The starting design is a nanobody that sits against a globin from Blepharisma stoltei, with its CDR3 loop reaching in among the target's helices.

Target sequence: MLYRYGNIEFWNHAIVILHEKLRSDPTLRHYFERRTPSEVQSINFAILKAGLGYADDNYEEVLKYAHQDRGITQDHMTRFITYLRQTLYEVGIEPEDINIIIGRISEYTPYIVDE

Starting nanobody: QVQLQQSGGGLVQAGGSLRLSCAASGRPVSSLDIGWFRQAPGKEREFVGGIKGRSGSTTYADSVRGRFTISRDDAKATVYLQMNSLKPEDTAVYYCATARDPDYFIFSDSFDIWGQGTQVTVSS

Predicted starting complex, target first:
């Protein structure tokens, strides 16, 4: 999957597009508006690791630790996934691969959402 | 400016124990989410465990659960990693780290501020 669409530069570009959508949503903006462009890469590493299937079993605990007590709701996560799906479509990822990526990301929802 | 200063570590035989320290300055340690990470030669850095500043809740990687314990001493501004029942596979450089701003991201695992690292070597 990683090399089917290009290299890490392709995926970094996709994450930049995603970040712009996230910052434009008033409901999500405060989670993303304080980052510089160089800090967008931290979002990139987590999404790529989980979405492309490189995360190990320990990664659920890493994400739980990172997101505990941050007030993230199911609505926040649903919006995040919607923008991610739209971004993957816009950059030309095939629908079958989009579904695989979104499916992997969605499985982490219980470890990110506080409710 | 938050800074993290590490101490402890060293050489120990398998089955032994060590305690690592991570002293925080610049902000109260109780306001910081402190994570512990380790990196063995030729391997990627891995999460060991962490303590949330506000709640005091701890989380552990499966590989260390039941053997490692994280605690905090607010008066000394220090987080500890107590490592018991050590195995050769625990040999690594251990780092404590914190996020500059804990409230900023959905779907992120980034830590921005790192201690200098402490070597732990477990001989068989």

All structures here are computed, and each effect reflects how a prediction rates the interface, with nothing measured. Residues are numbered sequentially along each chain, not by an antibody scheme.

In CDR3, Phe107 lies in a hydrophobic pocket lined by the target's Ala46, Ile47, Ala50, Leu63, Met77, Phe80, Ile105, Tyr108 and Ile112. The binder's Phe105 and Ile106 pack nearby, and its Asp109 pairs with target Lys49. A second patch centers on target Tyr65, which meets all three CDRs and the framework's Phe47.

The first variant combines Lys52 to Arg, Phe105 to Tyr and Ile106 to Ser, and is expected to hurt. In CDR2, Lys52 hydrogen-bonds to the backbone of target Tyr65 and Gln68. Phe105 rests on target Phe32, Arg35 and Ile43, and Ile106 on Ile72, His76 and Phe80. Serine may suit that largely nonpolar spot poorly, but the variant has no reliable pose in which to check.

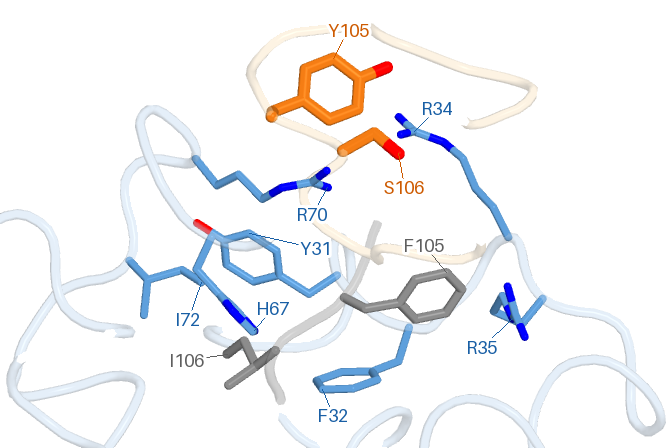
Phe105 to Tyr and Ile106 to Ser, overlaid on the earlier pose near target Phe32, Arg35 and Ile72, with old side chains gray, new ones orange and target residues blue. Here and below, any dashes link polar atoms that lie close in one sampled model; the text counts only contacts that most of the models share.

Gly35 to Arg, Arg100 to Lys and Asp109 to Leu are together expected to hurt. Gly35, in CDR1, makes a backbone hydrogen bond to target Tyr65, while Arg100 only grazes target Glu39. The new contacts are uncertain, but leucine cannot reproduce Asp109's salt bridge to Lys49 or its hydrogen bond to target Tyr59.

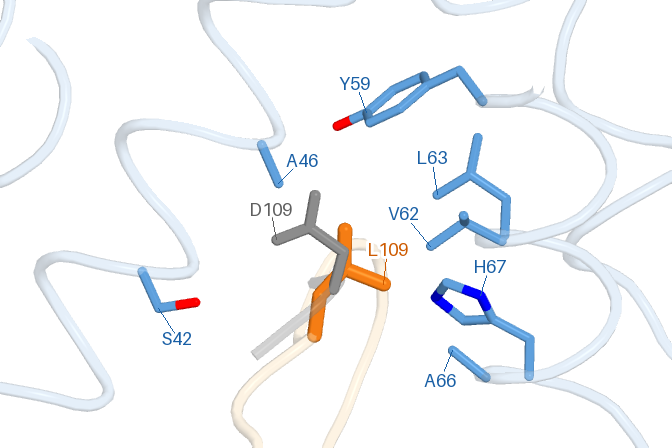
Asp109 to Leu, with target Tyr59, Val62 and Leu63.

Changing Asp33 to Glu, Tyr104 to His and Phe111 to Arg should also hurt. Asp33 and Tyr104 hardly reach the globin, whereas Phe111 lies against target Tyr65. Losing that aromatic pairing is one possible cause, though the variant cannot be placed with confidence.

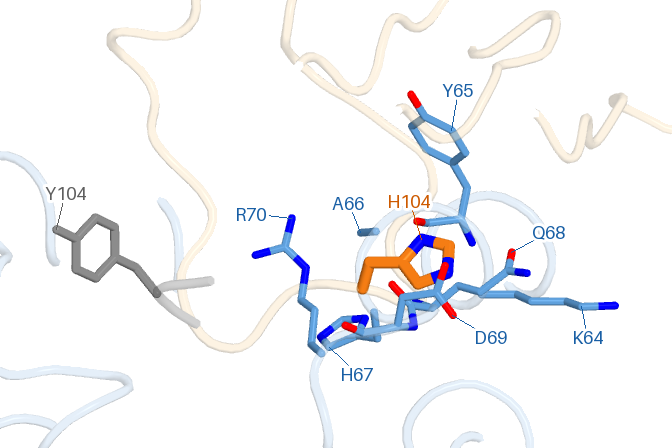
Tyr104 to His, overlaid on the earlier pose near target His67, Gln68 and Arg70.

The next variant carries Ile34 to Ser, Gly50 to Ser and Pro102 to His, a set predicted to hurt. Ile34 and Pro102 bond through their backbones to target Tyr65 and Arg70, respectively, and Gly50 brushes Tyr65. New side chains might disturb this backbone arrangement, but no dependable pose shows how.

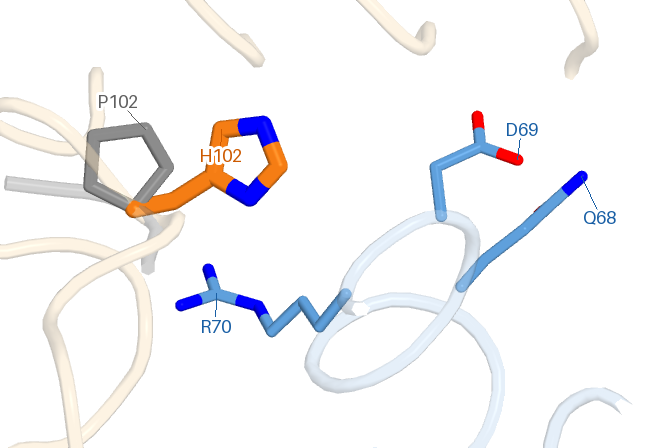
Pro102 to His, overlaid on the earlier pose beside target Gln68, Asp69 and Arg70.

On its own, Ile106 to Pro is expected to hurt. It replaces the side chain touching target Ile72, His76 and Phe80, and leaves the pose uncertain. Proline restricts the backbone, which may be awkward for the loop in this particular sequence.

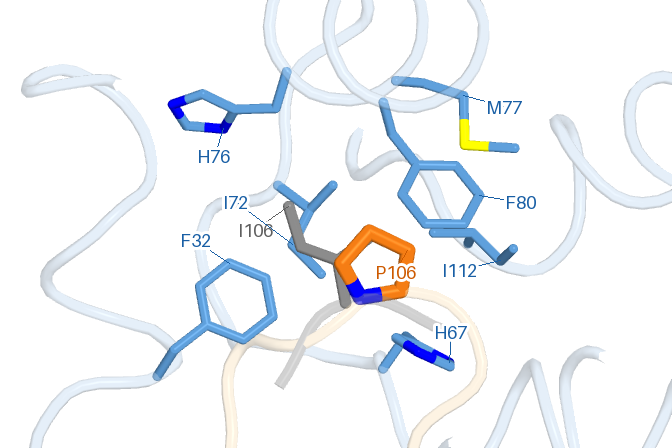
Ile106 to Pro, among target Ile72, His76 and Phe80.

Ser108 to His is expected to make little difference. Serine's backbone hydrogen bond to target His67 gives way to glancing contact with Ala66 and His67, and Asp109 loses its bond to target Tyr59. The binder's Glu44, Asp62 and Asp101 also approach like charges. These contacts do not explain the neutral result, and the mutation is not kept.

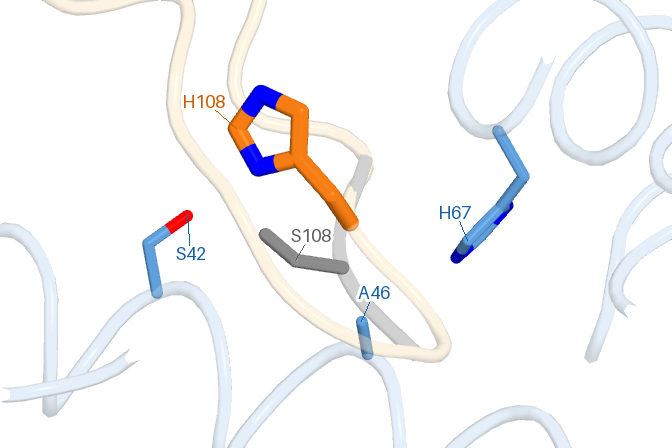
Ser108 to His, with target Ser42, Ala46 and His67.

With Ile34 to Met, the prediction is again about level. The bond to target Tyr65 survives, as is reasonable for one made by the backbone. Tyr104 and Phe105 gain contact with target Tyr31, while Asp62 nears the like-charged target Glu61. The starting nanobody remains the best design so far.

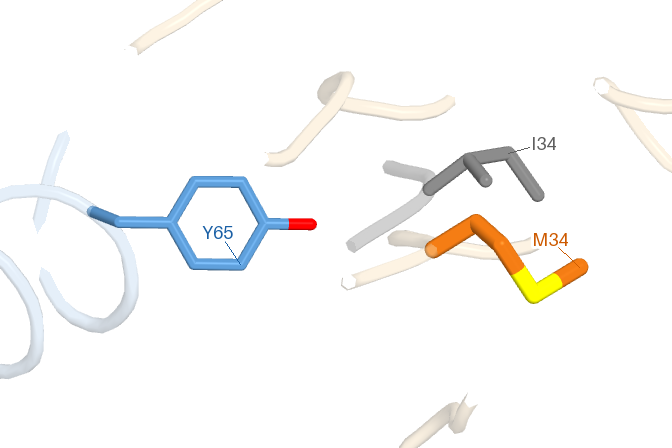
Ile34 to Met, beside target Tyr65.

Combining Gly35 to His, Tyr104 to Leu and Ser108 to Leu is expected to hurt. Gly35 and Ser108 supply backbone bonds to target Tyr65 and His67, while Tyr104 skims Tyr31 and Arg70. Extra bulk in place of glycine could be disruptive, but without a trustworthy pose the cause stays open.

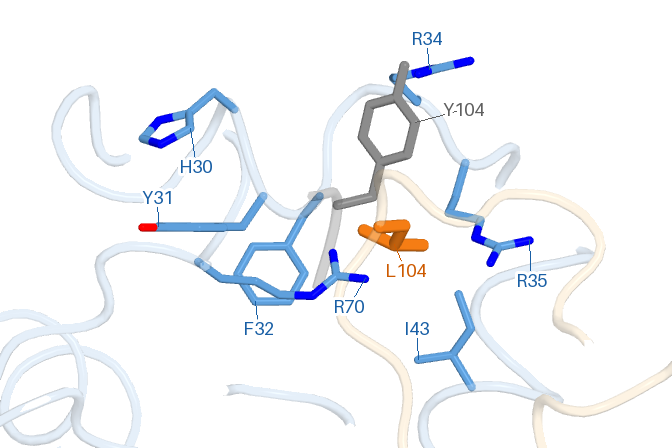
Tyr104 to Leu, near target Tyr31, Arg35 and Arg70.

Thr59 to Val, Asp101 to Ser and Phe107 to Asn are expected to hurt badly. Thr59 leans on target Tyr65, and Asp101 just reaches target Arg34. The likeliest problem is trading the pocket's large hydrophobic ring for a small polar amide, though the mutations are not separated and the new pose is unresolved.

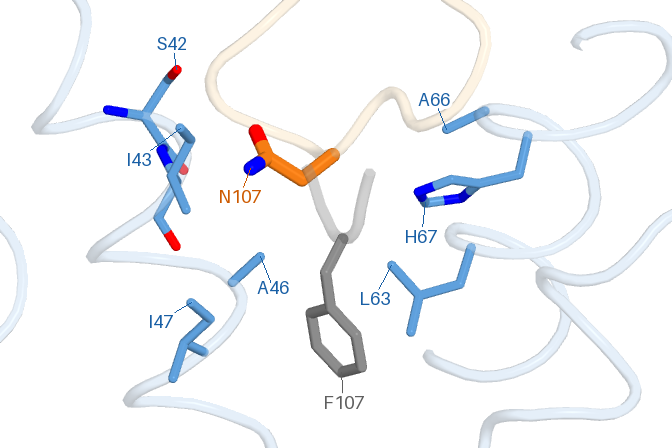
Phe107 to Asn, overlaid on the earlier pose near target Ala46, Ile47 and Leu63.

A variant with Pro102 to Gly, Ile106 to Leu and Ser108 to Glu is predicted to hurt. The original residues contact the target around Arg70, Ile72 and His67, respectively. No clear placement emerges for their replacements. Glycine may loosen the loop, and glutamate would bring a charge close to the hydrophobic pocket.

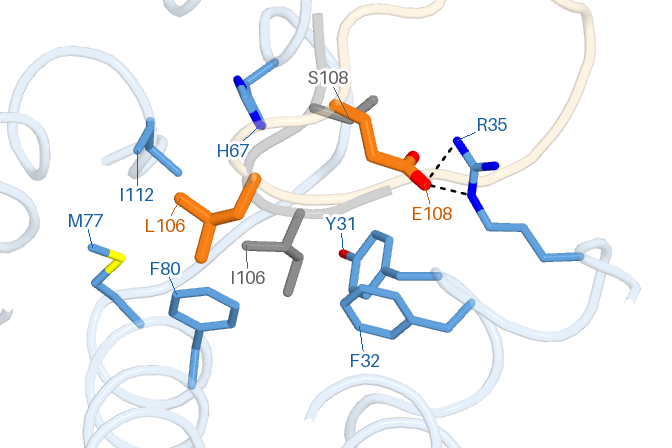
Ile106 to Leu and Ser108 to Glu, with target Phe32, His67 and Phe80.

The single mutation Asp33 to Ser is expected to hurt. This CDR1 aspartate has only marginal contact with target Tyr65, and the serine variant lacks a reliable pose, so the contacts offer no explanation.

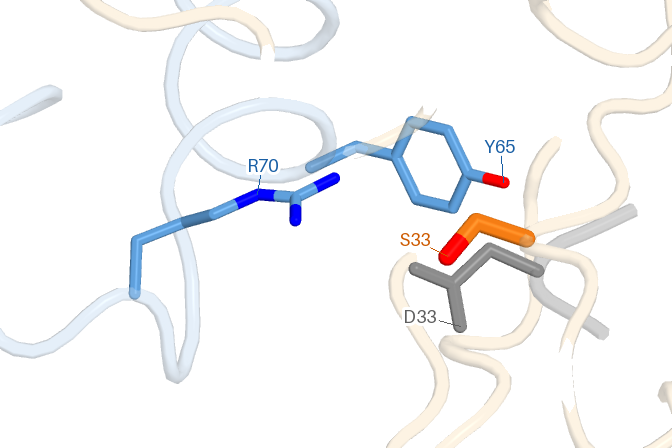
Asp33 to Ser, near target Tyr65 and Arg70.

Together, Gly50 to Asn, Tyr104 to Leu and Ile106 to Gly should hurt. The first two positions scarcely touch the globin, but glycine at 106 leaves no side chain to cover target Ile72, His76 and Phe80. That loss may contribute, although the resulting arrangement is uncertain.

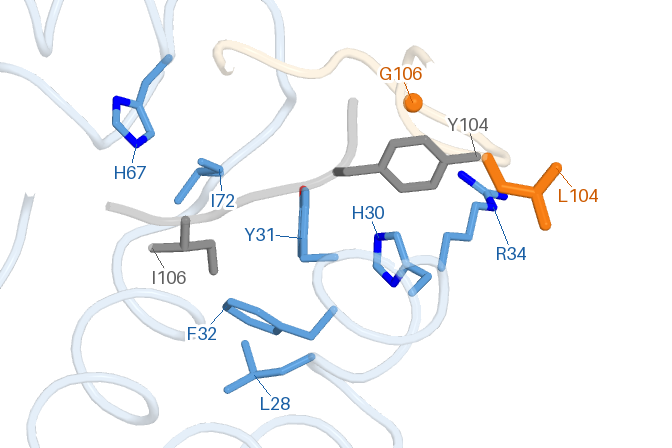
Tyr104 to Leu and Ile106 to Gly, overlaid on the earlier pose near target Tyr31, Phe32 and Ile72.

Asp33 to Thr, Ile51 to Pro and Phe105 to Leu are expected to hurt as a group. Ile51 bonds through its backbone to target Tyr65, a geometry proline might distort, and Phe105 contacts target Phe32. The variant has no convincing pose, and since replacing Asp33 alone is unfavorable, that position is also a suspect.

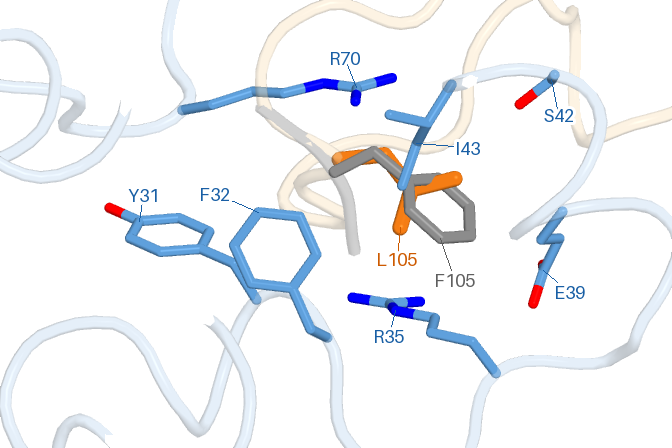
Phe105 to Leu, among target Phe32, Arg35 and Ile43.

By itself, Phe107 to His is expected to hurt. Histidine keeps a flat ring, but a smaller and more polar one, probably a poor match for target Ile47, Leu63, Met77 and Phe80. Its own contacts cannot be assigned, but this time the loss traces to position 107 alone.

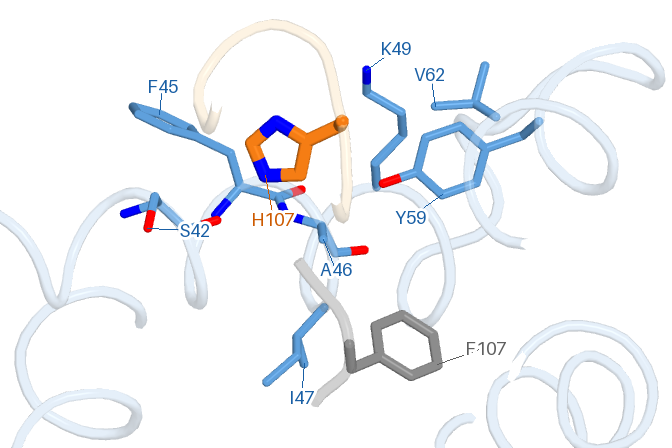
Phe107 to His, overlaid on the earlier pose near target Ala46, Ile47 and Lys49.

Mutating Gly35 to Tyr, Ile106 to Gly and Phe107 to Ile is predicted to hurt. This adds bulk at a position bonded to target Tyr65, removes the side chain beside Ile72, and offers the pocket a smaller, branched group. With no firm pose, any of these could be responsible.

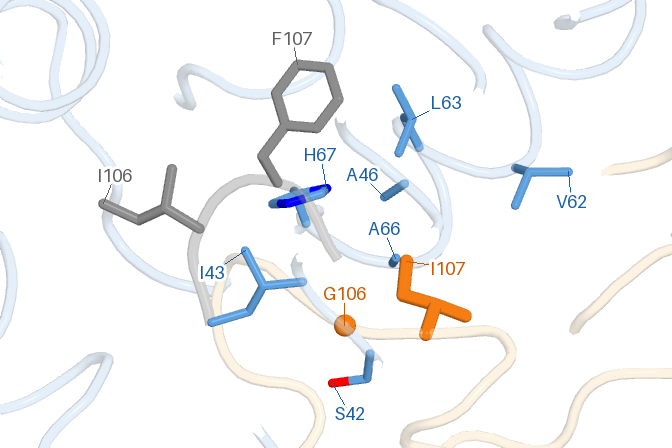
Phe107 to Ile and Ile106 to Gly, overlaid on the earlier pose near target Ala46, Leu63 and His67.

Ile34 to Met, Ile106 to Pro and Ser110 to Tyr are together expected to help. Met34 keeps the backbone bond to target Tyr65. Pro106 retains contact with target Ile72, exchanges His76 and Phe80 for Tyr31, and adds a backbone bond to His67. Position 110 trades a hydrogen bond to target Ser42 for packing against Ala66, while Phe107 loses touch with target Ala50, Leu63 and Tyr108.

Alone, the methionine is neutral and the proline unfavorable, so the gain may come from Tyr110 or from how the mutations combine. All three carry forward into the best design so far.

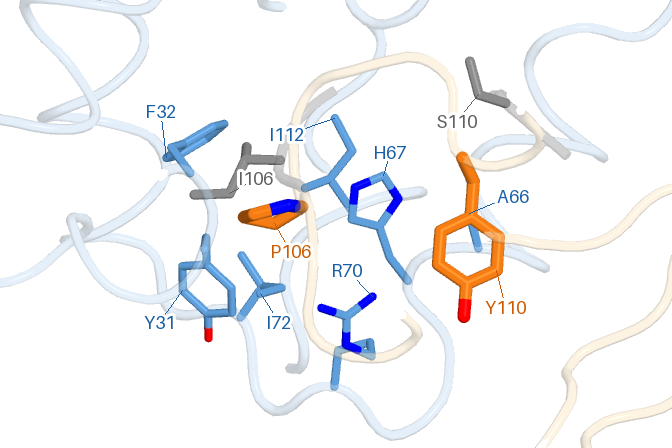
Ile106 to Pro and Ser110 to Tyr, with target Tyr31, Ala66, His67 and Ile72.

On that background, Phe105 to Gly, Ser108 to His and Phe111 to Tyr are expected to help. Beforehand, Phe105 contacts target Tyr31 and Phe32, and Ser108 touches Ile43. Afterward, Gly105 and His108 both make backbone hydrogen bonds to target His67, and Tyr111 preserves the aromatic contact with Tyr65. Glycine's flexibility next to proline may let the loop settle around His67, though no variant isolates it.

Elsewhere, the binder's Gly35, Ser55 and Ser57 gain bonds to target Tyr65, Asp69 and Gln68, while Ile51 loses its bond to Tyr65 and Tyr110 leaves Ala66. This becomes the best design so far.

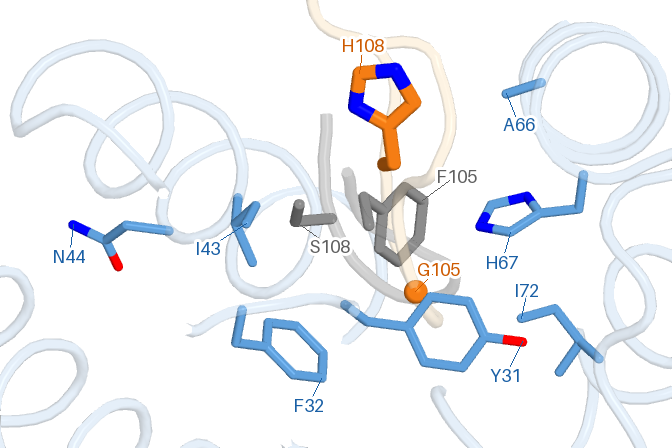
Phe105 to Gly and Ser108 to His, with target Tyr31, Phe32, Ile43 and His67.

Adding Asp101 to Trp, Tyr104 to Arg and Phe107 to Ile is expected to hurt severely. In the best design so far, Asp101 forms salt bridges with target Arg34 and Arg35, Tyr104 lies against Arg35 and Glu39, and Phe107 has its original pocket contacts back. The variant cannot be positioned reliably, but removing an acid and adding a base near those arginines could compound the loss of the pocket's ring.

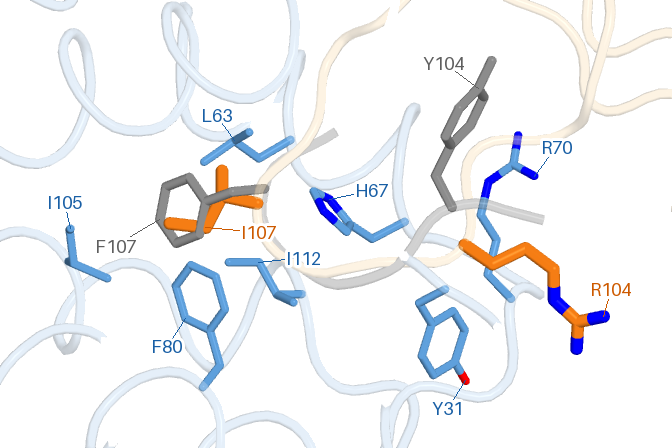
Phe107 to Ile and Tyr104 to Arg, with target Tyr31, Leu63, Arg70 and Phe80.

Made alone on the best design so far, Tyr104 to Leu is expected to help, and it is kept. Leucine sits against target Arg35 and Glu39 just as tyrosine does, and Ser57 loses its bond to target Gln68, so the contacts do not account for the gain. The earlier setbacks involving this mutation may reflect its companions or the different loop around it.

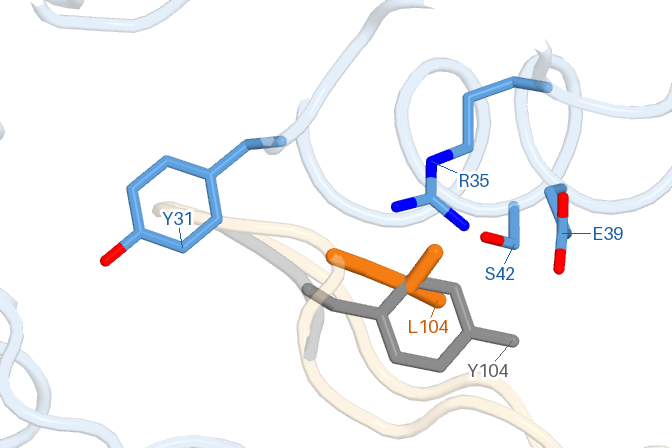
Tyr104 to Leu, beside target Arg35 and Glu39.

That variant is the best overall, carrying Ile34 to Met, Tyr104 to Leu, Phe105 to Gly, Ile106 to Pro, Ser108 to His, Ser110 to Tyr and Phe111 to Tyr. It is predicted to be far better than the start, with moderate confidence in its modelled interface.

Final nanobody: QVQLQQSGGGLVQAGGSLRLSCAASGRPVSSLDMGWFRQAPGKEREFVGGIKGRSGSTTYADSVRGRFTISRDDAKATVYLQMNSLKPEDTAVYYCATARDPDLGPFHDYYDIWGQGTQVTVSS

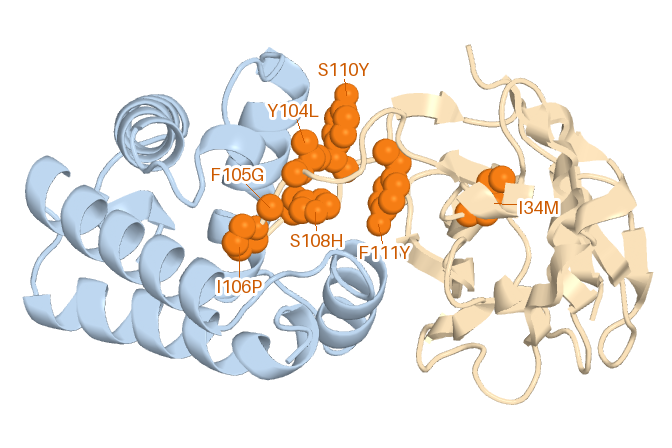
The whole final complex, with the target pale blue, the binder pale orange and side chains that differ from the start as orange spheres.

Against this globin, the predictions favor a large hydrophobic ring at binder position 107, where every variant that replaces phenylalanine fares worse. Around it they favor Leu104, a flexible Gly105, a compact Pro106 and His108, with the loop's backbone bonding to target His67, and Tyr110 lying along target Ser38, Glu39 and Ser42. Apart from Leu104, these gains arrive in combinations, so the residues are best treated as a set.

At target Tyr65, the favored design keeps aromatic side chains at binder positions 47 and 111, backbone bonds from Met34 and Gly35, and the long side chain of Lys52. Its acids meet the target's bases: Asp33 and Asp103 pair with Arg70, Asp101 with Arg35, and Asp109 with Lys49.

The clearest things to avoid are a polar residue at 107 and serine in place of Asp33. On weaker evidence from combined mutations, the predictions also discourage bulk at binder positions 35 and 50, glycine or serine at 106, and giving up the acids at 101 and 109 or the ring at 111.